# Fitting an antibody to an acidic patch on a phage protein

A glutamate sits where a loop turns into a helix, with another glutamate right beside it. This acidic corner belongs to our target, a phage protein from Gammaproteobacteria, and the binder is an antibody Fv.

Target: MTDQQDDFMTEETLIETVKNQIEDGSPVAVKETLMRLVMTGNPREDAIEMMACALAVEVFDVMKNGAEFNQKRYKENLESLPDMSFMGDE

Starting antibody: VH: EVQLVESGGGLVQPGRSLRLSCAASGFTVSDSIMHWVRQVPGKGLEWVSGIERLTGYTGYVKSVKGRFTISRDNAKNSLYLQMNSLRAEDTALYYCVKREFLLRSSYYSDSWGQGTLVTVSS VL: DIQMTQSPSTLSASVGDRVTITCRASQSISNSLAWYQQKPGKAPKFLIYKASKLQRGTPSRFSGSGDGTEFSLTISSLQPDDFATYYCLEYYIYPLTFGQGTKVEIK

In silico complex, binder last:
Amino acid sequence: MTDQQDDFMTEETLIETVKNQIEDGSPVAVKETLMRLVMTGNPREDAIEMMACALAVEVFDVMKNGAEFNQKRYKENLESLPDMSFMGDE
Amino acid sequence: EVQLVESGGGLVQPGRSLRLSCAASGFTVSDSIMHWVRQVPGKGLEWVSGIERLTGYTGYVKSVKGRFTISRDNAKNSLYLQMNSLRAEDTALYYCVKREFLLRSSYYSDSWGQGTLVTVSS
Amino acid sequence: DIQMTQSPSTLSASVGDRVTITCRASQSISNSLAWYQQKPGKAPKFLIYKASKLQRGTPSRFSGSGDGTEFSLTISSLQPDDFATYYCLEYYIYPLTFGQGTKVEIK
């Protein structure tokens, strides 16, 4: 797995996708996570960026490895925020 | 005011290396999505490389993969493009570009430097 | 990689004309498309994002439309300042891809 991978979704597209998930209310975990992060003191923009990182894990796996979008992992990573350890050790 | 100043262009022989620099002011490079875009004089635009803010992802156009490396130095607030194994087709004006997007800004736009010319010729 | 096919390559028009430029993507890019204007000797100027949203300062005679694979930029009544080269850019997935450009010339 190298930085020579062909395609990856842009940050702007990841952010827009999260915004659409919030607006649609689907999956429910996205809107719930936004509300929780904001109510616990995170600016809305920071919350959306953290959620975009959780989305990026799934999108990377789908695009690089041909996996199916893992809804359970997405939900779990969203619920762990602001803990970002799912982005890896570094 | 956002300013981007490219440097490091010049005339080089094929197979040689150059490092382009982009000195930024008015914003923090590590807080922004940054791109290199090139244009052969009289021709169209080509996106060359980008580095993302959130994920740290770096991307390259196919023709430069394995030869070019985008990087940044937060202490110097600068963006770089290391260009190795240069070819005649790499001859172009190279722009440093900052992407401004709505999440952190009151409006969506981008900022472009003046460009630095790279000429690869024997 | 996504291919962007922009047409026409050159367009001759008069002041006051309605001008339409199109871009086609080789796969869906949703609405992640921008339009740029470039005049000789200058860096490109950002006009439109999200296929149809006007950047602040873009005159209202400019409009963008499209979603998925088919996009257009329309200038409703061409002005002298609008003679330039126009580019679309997909920013959906890396690598980013510009269209080949459309030069709008005075007739």

Every structure and outcome here is a computer prediction of binding, not a measurement. Antibody residues are marked HC (heavy chain) or LC (light chain) and numbered sequentially along each chain; unmarked residues are the target's. Each mutant is built on the parent sequence, the best design so far.

## HC p.Glu52Val/p.Arg53Asn

With these CDR-H2 mutations in place, the model engages the target worse than with the parent sequence. HC Glu52 hydrogen-bonds to the Glu11 backbone, while HC Arg53 forms salt bridges with Glu11 and Glu49. Valine only rests against Glu11 and asparagine finds no steady partner, so lost polar contacts are the likely cost.

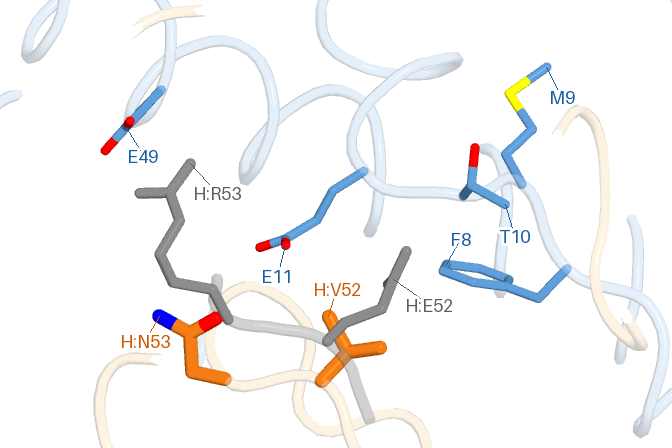
HC p.Glu52Val/p.Arg53Asn near Thr10, Glu11 and Glu49, with old side chains gray, new ones orange and target residues blue. The close-ups each come from a single predicted structure, whose polar contacts are dashed; the text goes by what most predictions agree on, which may be fewer bonds.

## LC p.Tyr92Phe/p.Leu96Val

Introducing this CDR-L3 pair is predicted to leave binding about intact. LC Phe92 still lies against Met9 and Thr13 and pairs backbones with Thr10, suggesting the tyrosine hydroxyl is dispensable. LC position 96 only grazes Thr10 either way. The parent stays.

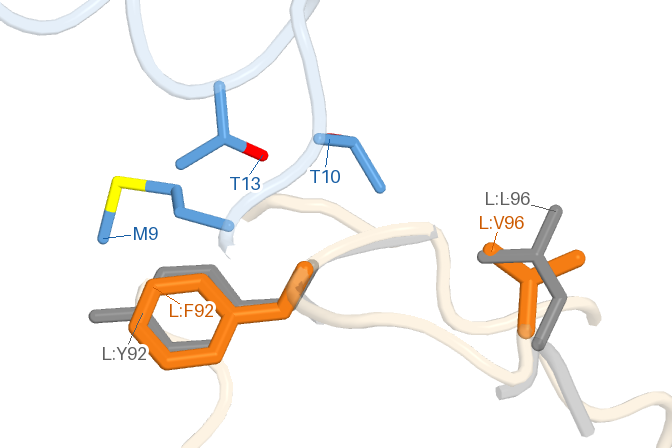
LC p.Tyr92Phe/p.Leu96Val beside Met9, Thr10 and Thr13.

## HC p.Gly56Arg/p.Leu103Val

This variant may well bind more tightly than the parent, the model suggests. In CDR-H3, HC Val103 keeps leucine's contacts with Ile15, Glu45, Ile48 and Glu49 and adds a backbone hydrogen bond to Lys19. HC Ser106 now bonds to Glu16 and Lys19, so the shorter side chain may let the loop settle closer. HC Arg56 has no steady contact, though its charge could suit this acidic target. Both are carried forward.

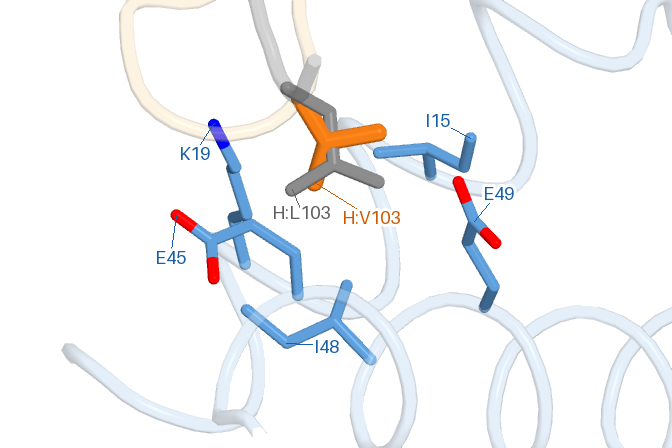
HC p.Leu103Val among Ile15, Lys19, Glu45, Ile48 and Glu49.

## HC p.Ile33Leu/p.Phe101Leu/p.Arg104Ala and LC p.Tyr92Val

Here the computed result is a large loss in binding relative to the parent. HC Leu33 drops the Glu12 contact, and LC Val92 keeps backbone bonds but no longer covers Met9 and Thr13. HC Leu101 still reaches Glu12 and Ile15, and HC Ala104 still meets Glu45. Losing aromatic surface and a positive charge could each contribute.

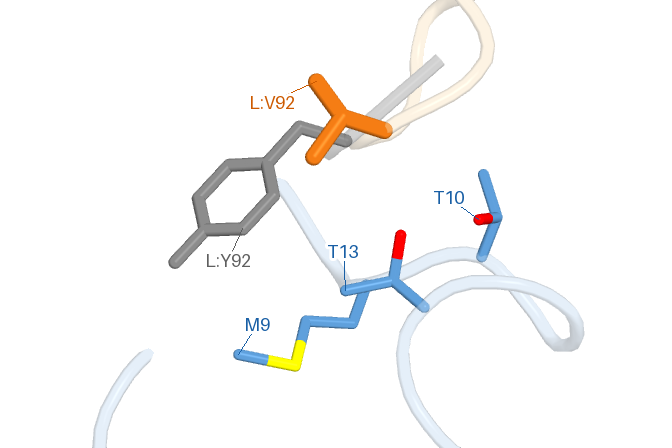
LC p.Tyr92Val beside Met9, Thr10 and Thr13.

## HC p.Glu52Pro/p.Arg53Tyr/p.Phe101Arg and LC p.Pro95Asp

With these in place, predicted engagement is far worse than the parent's. HC Pro52 cannot bond to the Glu11 backbone, and HC Tyr53 swaps salt bridges for a neutral bond to Glu49. HC Arg101 pairs with Glu49 but abandons Glu12 and Ile15, while LC Asp95 makes no steady contact. The new salt bridge seems poor compensation.

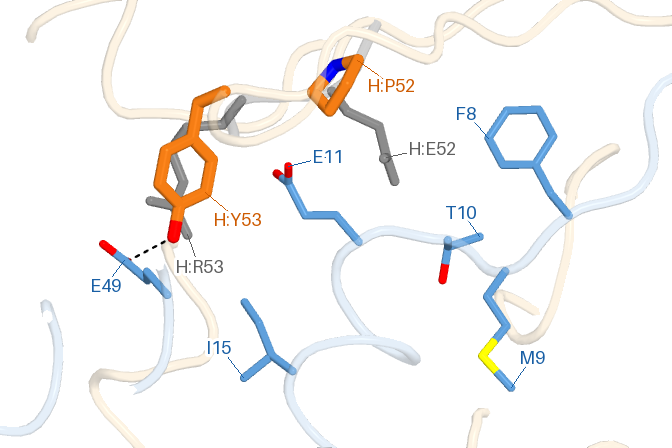
HC p.Glu52Pro/p.Arg53Tyr near Thr10, Glu11, Ile15 and Glu49.

## HC p.Leu54Ile/p.Ser106Leu

Introducing this pair is expected to lower binding. HC Ile54 keeps leucine's contacts with Glu11 and Glu49 and adds Ile15 and Cys53. HC Leu106 leans on Glu16 and Lys19, where serine made hydrogen bonds. That trade may be unfavorable in this setting, but neither mutation is isolated.

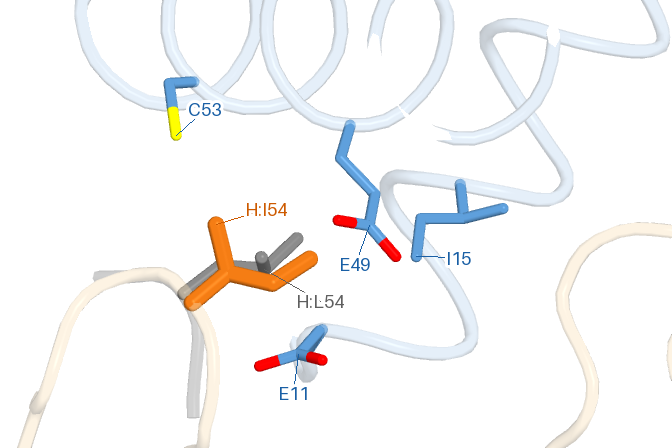
HC p.Leu54Ile among Glu11, Ile15, Glu49 and Cys53.

## HC p.Arg53Asn and LC p.Lys50Arg/p.Ile93Val/p.Tyr94Phe

This variant is predicted to bind far less tightly than the parent. The model cannot place it reliably, so its contacts offer no explanation. In the parent, HC Arg53 pairs with Glu11 and Glu49, LC Lys50 pairs with Glu16, LC Ile93 touches Asp7 and Met63, and LC Tyr94 holds Phe8 and Thr10.

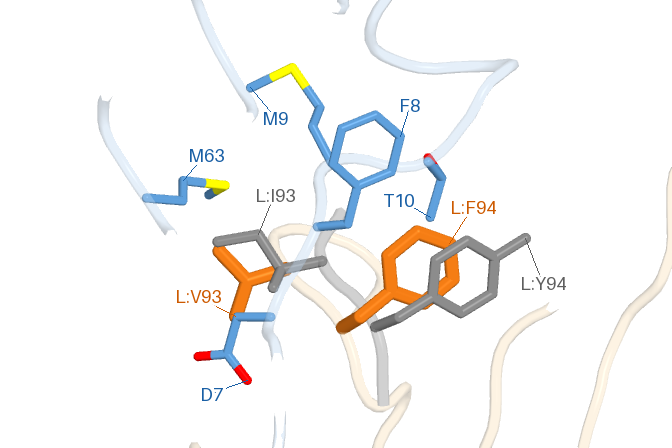
LC p.Ile93Val/p.Tyr94Phe, laid onto the parent's pose, near Asp7, Phe8, Thr10 and Met63.

## HC p.Phe101Val and LC p.Pro95Tyr

For this mutant, modelled binding shows a large loss. The HC Phe101 ring covers Glu12 and Ile15, whereas valine hardly reaches the helix. LC Tyr95 gains contacts with Asp6 and Asp7, but these apparently cannot make up for the missing ring.

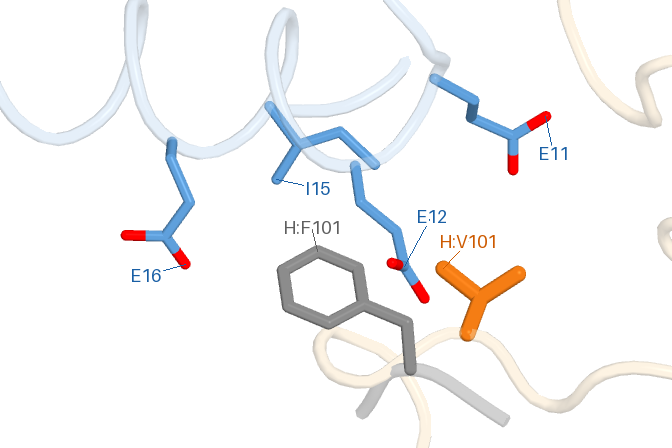
HC p.Phe101Val facing Glu11, Glu12, Ile15 and Glu16.

## HC p.Leu54Tyr/p.Phe101Ala

With both in place, the target is engaged far worse in the model. HC Tyr54 bonds to Glu49 but loses the backbone bond to Glu11, and HC Ala101 is too short to cover Glu12 and Ile15. New salt bridges from HC Arg104 bring no rescue, again hinting that the ring matters.

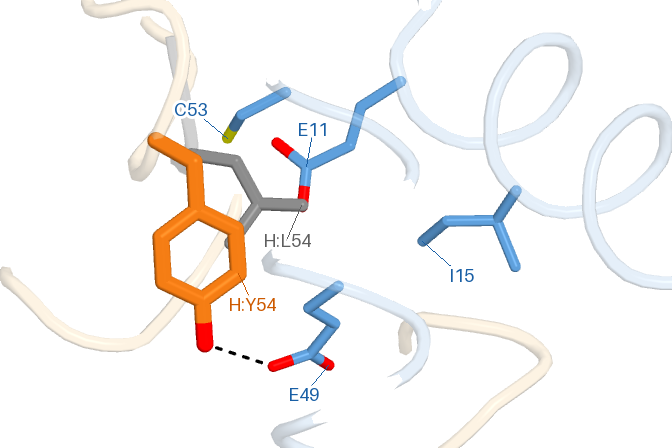
HC p.Leu54Tyr among Glu11, Ile15, Glu49 and Cys53.

## HC p.Ile33Thr/p.Ser106Leu/p.Tyr108Leu and LC p.Tyr91His

Introducing this set is predicted to raise binding. HC Thr33, in CDR-H1, and LC His91 replace simple packing with hydrogen bonds to Glu11 and Glu12, respectively. HC Leu108 still touches Glu12, and HC Leu106 gives up serine's bonds to rest on Lys19. Giving the carboxylates polar partners plausibly helps, although HC Arg53 and HC Leu54 lose their backbone bonds to Glu11. The whole set enters the parent sequence.

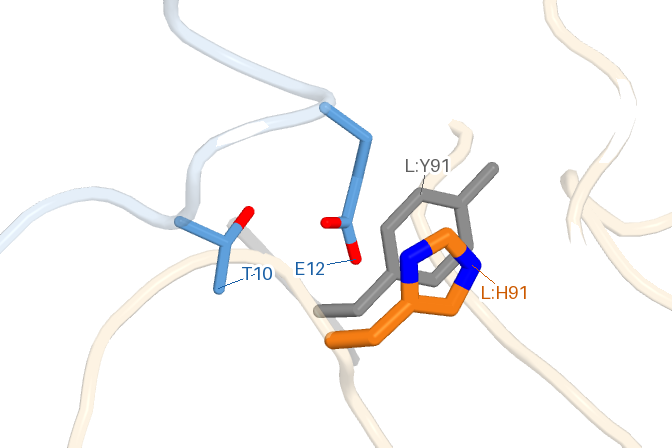
LC p.Tyr91His beside Thr10 and Glu12.

## HC p.Tyr57Pro/p.Leu108Tyr

This variant is expected to bind far less tightly than the new parent. HC Pro57 still meets Phe8 but lacks tyrosine's hydrogen bond to the Asp6 backbone, which may help hold the target's loop. The restored HC Tyr108 only brushes Glu12.

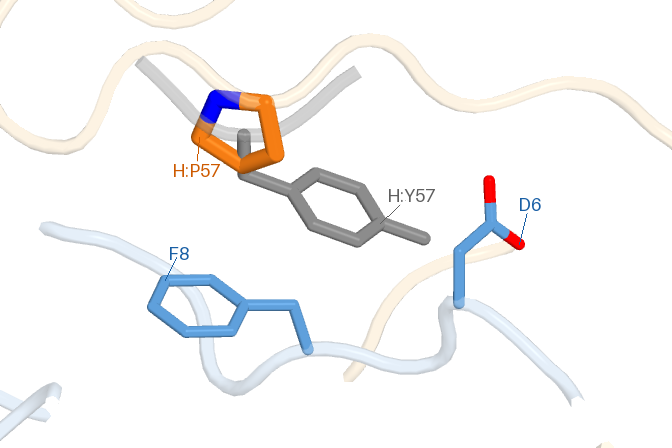
HC p.Tyr57Pro beside Asp6 and Phe8.

## HC p.Leu54Trp/p.Tyr57Ser

The computed outcome for this pair is a large loss in binding. HC Ser57 also misses Asp6. HC Trp54 adds Ala52 to leucine's contacts, but HC Glu52 stops packing against Glu11 and HC Thr55 leaves Phe8. The bulky ring may be displacing CDR-H2.

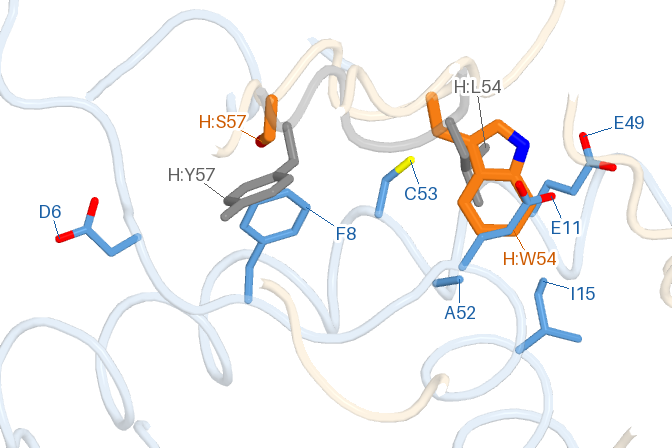
HC p.Leu54Trp/p.Tyr57Ser near Asp6, Phe8, Glu11, Ile15, Glu49 and Ala52.

## HC p.Arg56Tyr/p.Val103Ala and LC p.Asn31Asp/p.Ile93Leu

With these in place, predicted engagement is worse than the parent's. HC Ala103 keeps Ile15 and Lys19 but loses Glu45, Ile48 and Glu49. LC Asp31 puts a negative charge near Glu16, HC Tyr56 has no steady partner, and LC Leu93 shifts from Asp7 to Met9. An underfilled pocket and charge repulsion are both plausible causes.

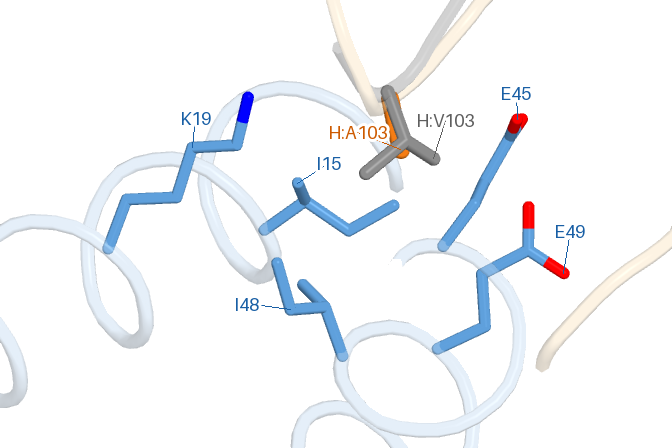
HC p.Val103Ala among Ile15, Lys19, Glu45, Ile48 and Glu49.

## HC p.Leu54Ile and LC p.Lys50Met

Introducing this pair is expected to raise binding. HC Ile54 gives up Cys53, but it and HC Arg53 regain backbone bonds to Glu11. In CDR-L2, LC Met50 is as peripheral as the lysine was, while LC Asn31 and HC Leu106 now engage Glu16. The same isoleucine appeared in a losing mutant earlier, so either context matters or its partner mutation decides the result. Both are kept.

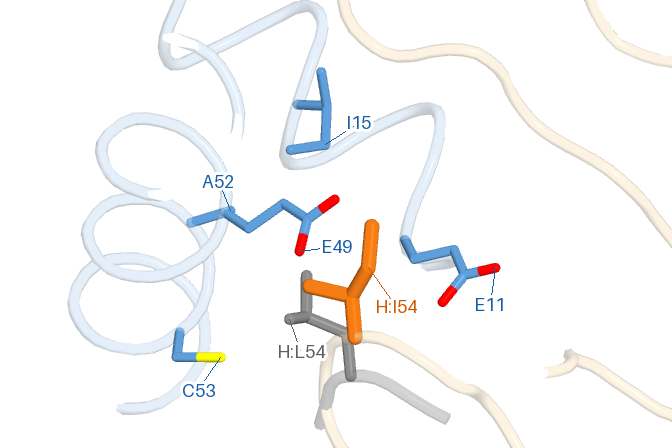
HC p.Leu54Ile near Glu11, Ile15, Glu49 and Cys53.

## HC p.Glu52Arg/p.Thr55Ser/p.Val103Thr and LC p.Ile93Tyr

This variant may well bind far less tightly than the parent, by the model's estimate. Arginine looks a natural partner for Glu11, yet HC Arg52 forms no salt bridge and loses the bond to its backbone. HC Ser55 lets go of Phe8, HC Thr103 adds a bond to Glu49, and LC Tyr93 trades Asp7 for Met9. A loosened CDR-H2 is the likeliest explanation.

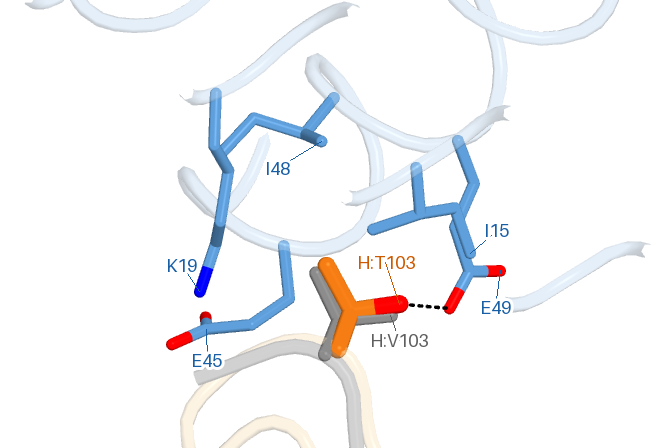
HC p.Val103Thr among Ile15, Lys19, Glu45, Ile48 and Glu49.

## HC p.Val103Met and LC p.Tyr92Gly

Modelled binding for this mutant is a loss relative to the parent. HC Met103 matches valine's contacts. LC Gly92 retains backbone bonding to Thr10 but has no side chain to cover Met9 and Thr13, a probable cost. HC Arg53 and HC Ile54 also lose their backbone bonds to Glu11.

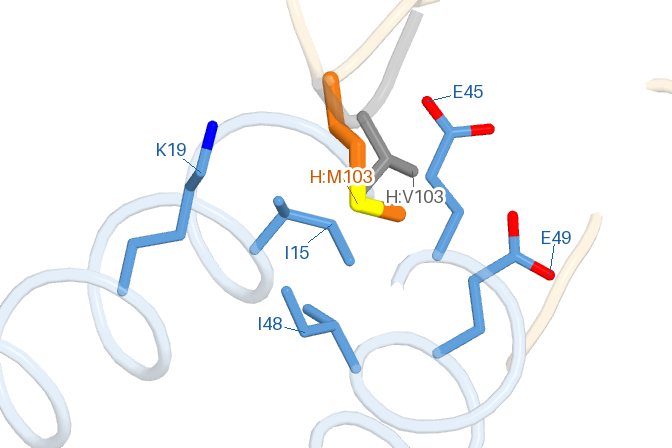
HC p.Val103Met among Ile15, Lys19, Glu45, Ile48 and Glu49.

## HC p.Thr55Val/p.Leu108His

With both in place, computed engagement is far worse. HC Val55 moves from Phe8 to Ala56. HC His108 bonds to Glu12, which leucine only grazed, but the backbone bonds from CDR-H3 to Lys19 disappear. The new bond may come at the price of shifting that loop.

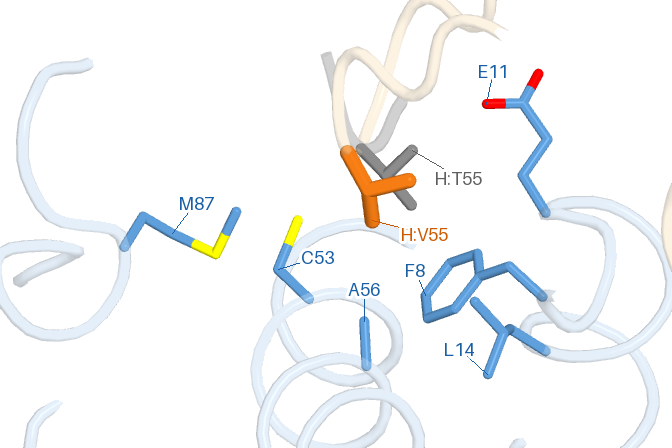
HC p.Thr55Val near Phe8, Glu11 and Ala56.

## HC p.Glu52Ile and LC p.Leu96Ala

Introducing this pair is predicted to lower binding sharply. HC Ile52 touches Phe8 instead of Thr10 and Glu11, and its neighbors lose their backbone bonds to Glu11. LC Ala96 forfeits only a faint contact with Thr10. HC Glu52 therefore seems to position CDR-H2, despite the like charges around it.

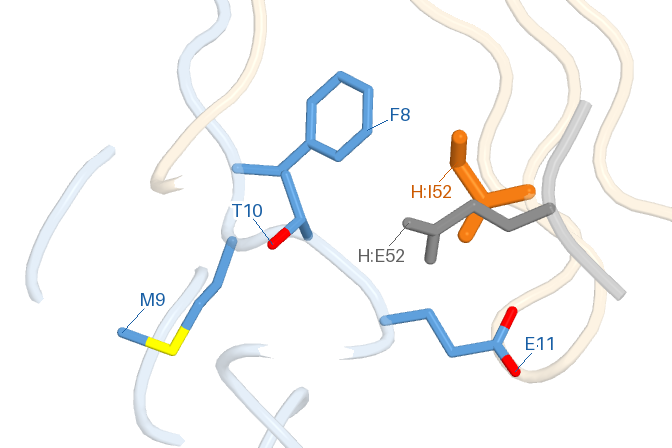
HC p.Glu52Ile near Phe8, Thr10 and Glu11.

## What this target wants

The best design carries HC p.Ile33Thr/p.Leu54Ile/p.Gly56Arg/p.Leu103Val/p.Ser106Leu/p.Tyr108Leu and LC p.Lys50Met/p.Tyr91His. It is predicted to bind far better than the starting antibody, with a confidently modelled interface.

Final antibody: VH: EVQLVESGGGLVQPGRSLRLSCAASGFTVSDSTMHWVRQVPGKGLEWVSGIERITRYTGYVKSVKGRFTISRDNAKNSLYLQMNSLRAEDTALYYCVKREFLVRSLYLSDSWGQGTLVTVSS VL: DIQMTQSPSTLSASVGDRVTITCRASQSISNSLAWYQQKPGKAPKFLIYMASKLQRGTPSRFSGSGDGTEFSLTISSLQPDDFATYYCLEHYIYPLTFGQGTKVEIK

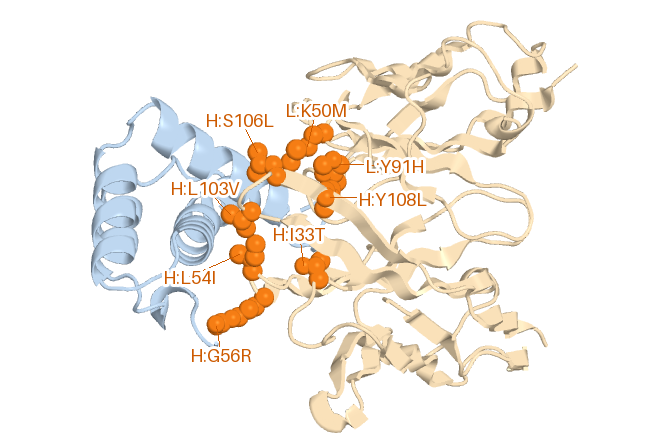
The final complex, with the target pale blue, the antibody pale orange and side chains that differ from the start as orange spheres.

The predictions favor well-placed polar partners around Glu11 and Glu12: HC Thr33, HC Glu52, HC Arg99 and LC His91. HC Arg53, HC Arg56 and HC Arg104 supply positive charge to Glu49, Glu90 and Glu45. Around Ile15, the model prefers an aromatic ring at HC 101 and compact branched side chains at HC 54 and HC 103. The target's loop is held by HC Thr55, HC Tyr57 and the CDR-L3 backbone, with a ring at LC 92 covering Met9 and Thr13.

Mutations always came in groups, so single-position lessons remain inferences. Still, the predictions argue against replacing HC Glu52, HC Tyr57 or HC Phe101, putting bulky rings at HC 54, shrinking HC 103 to alanine, or adding an acid beside Glu16.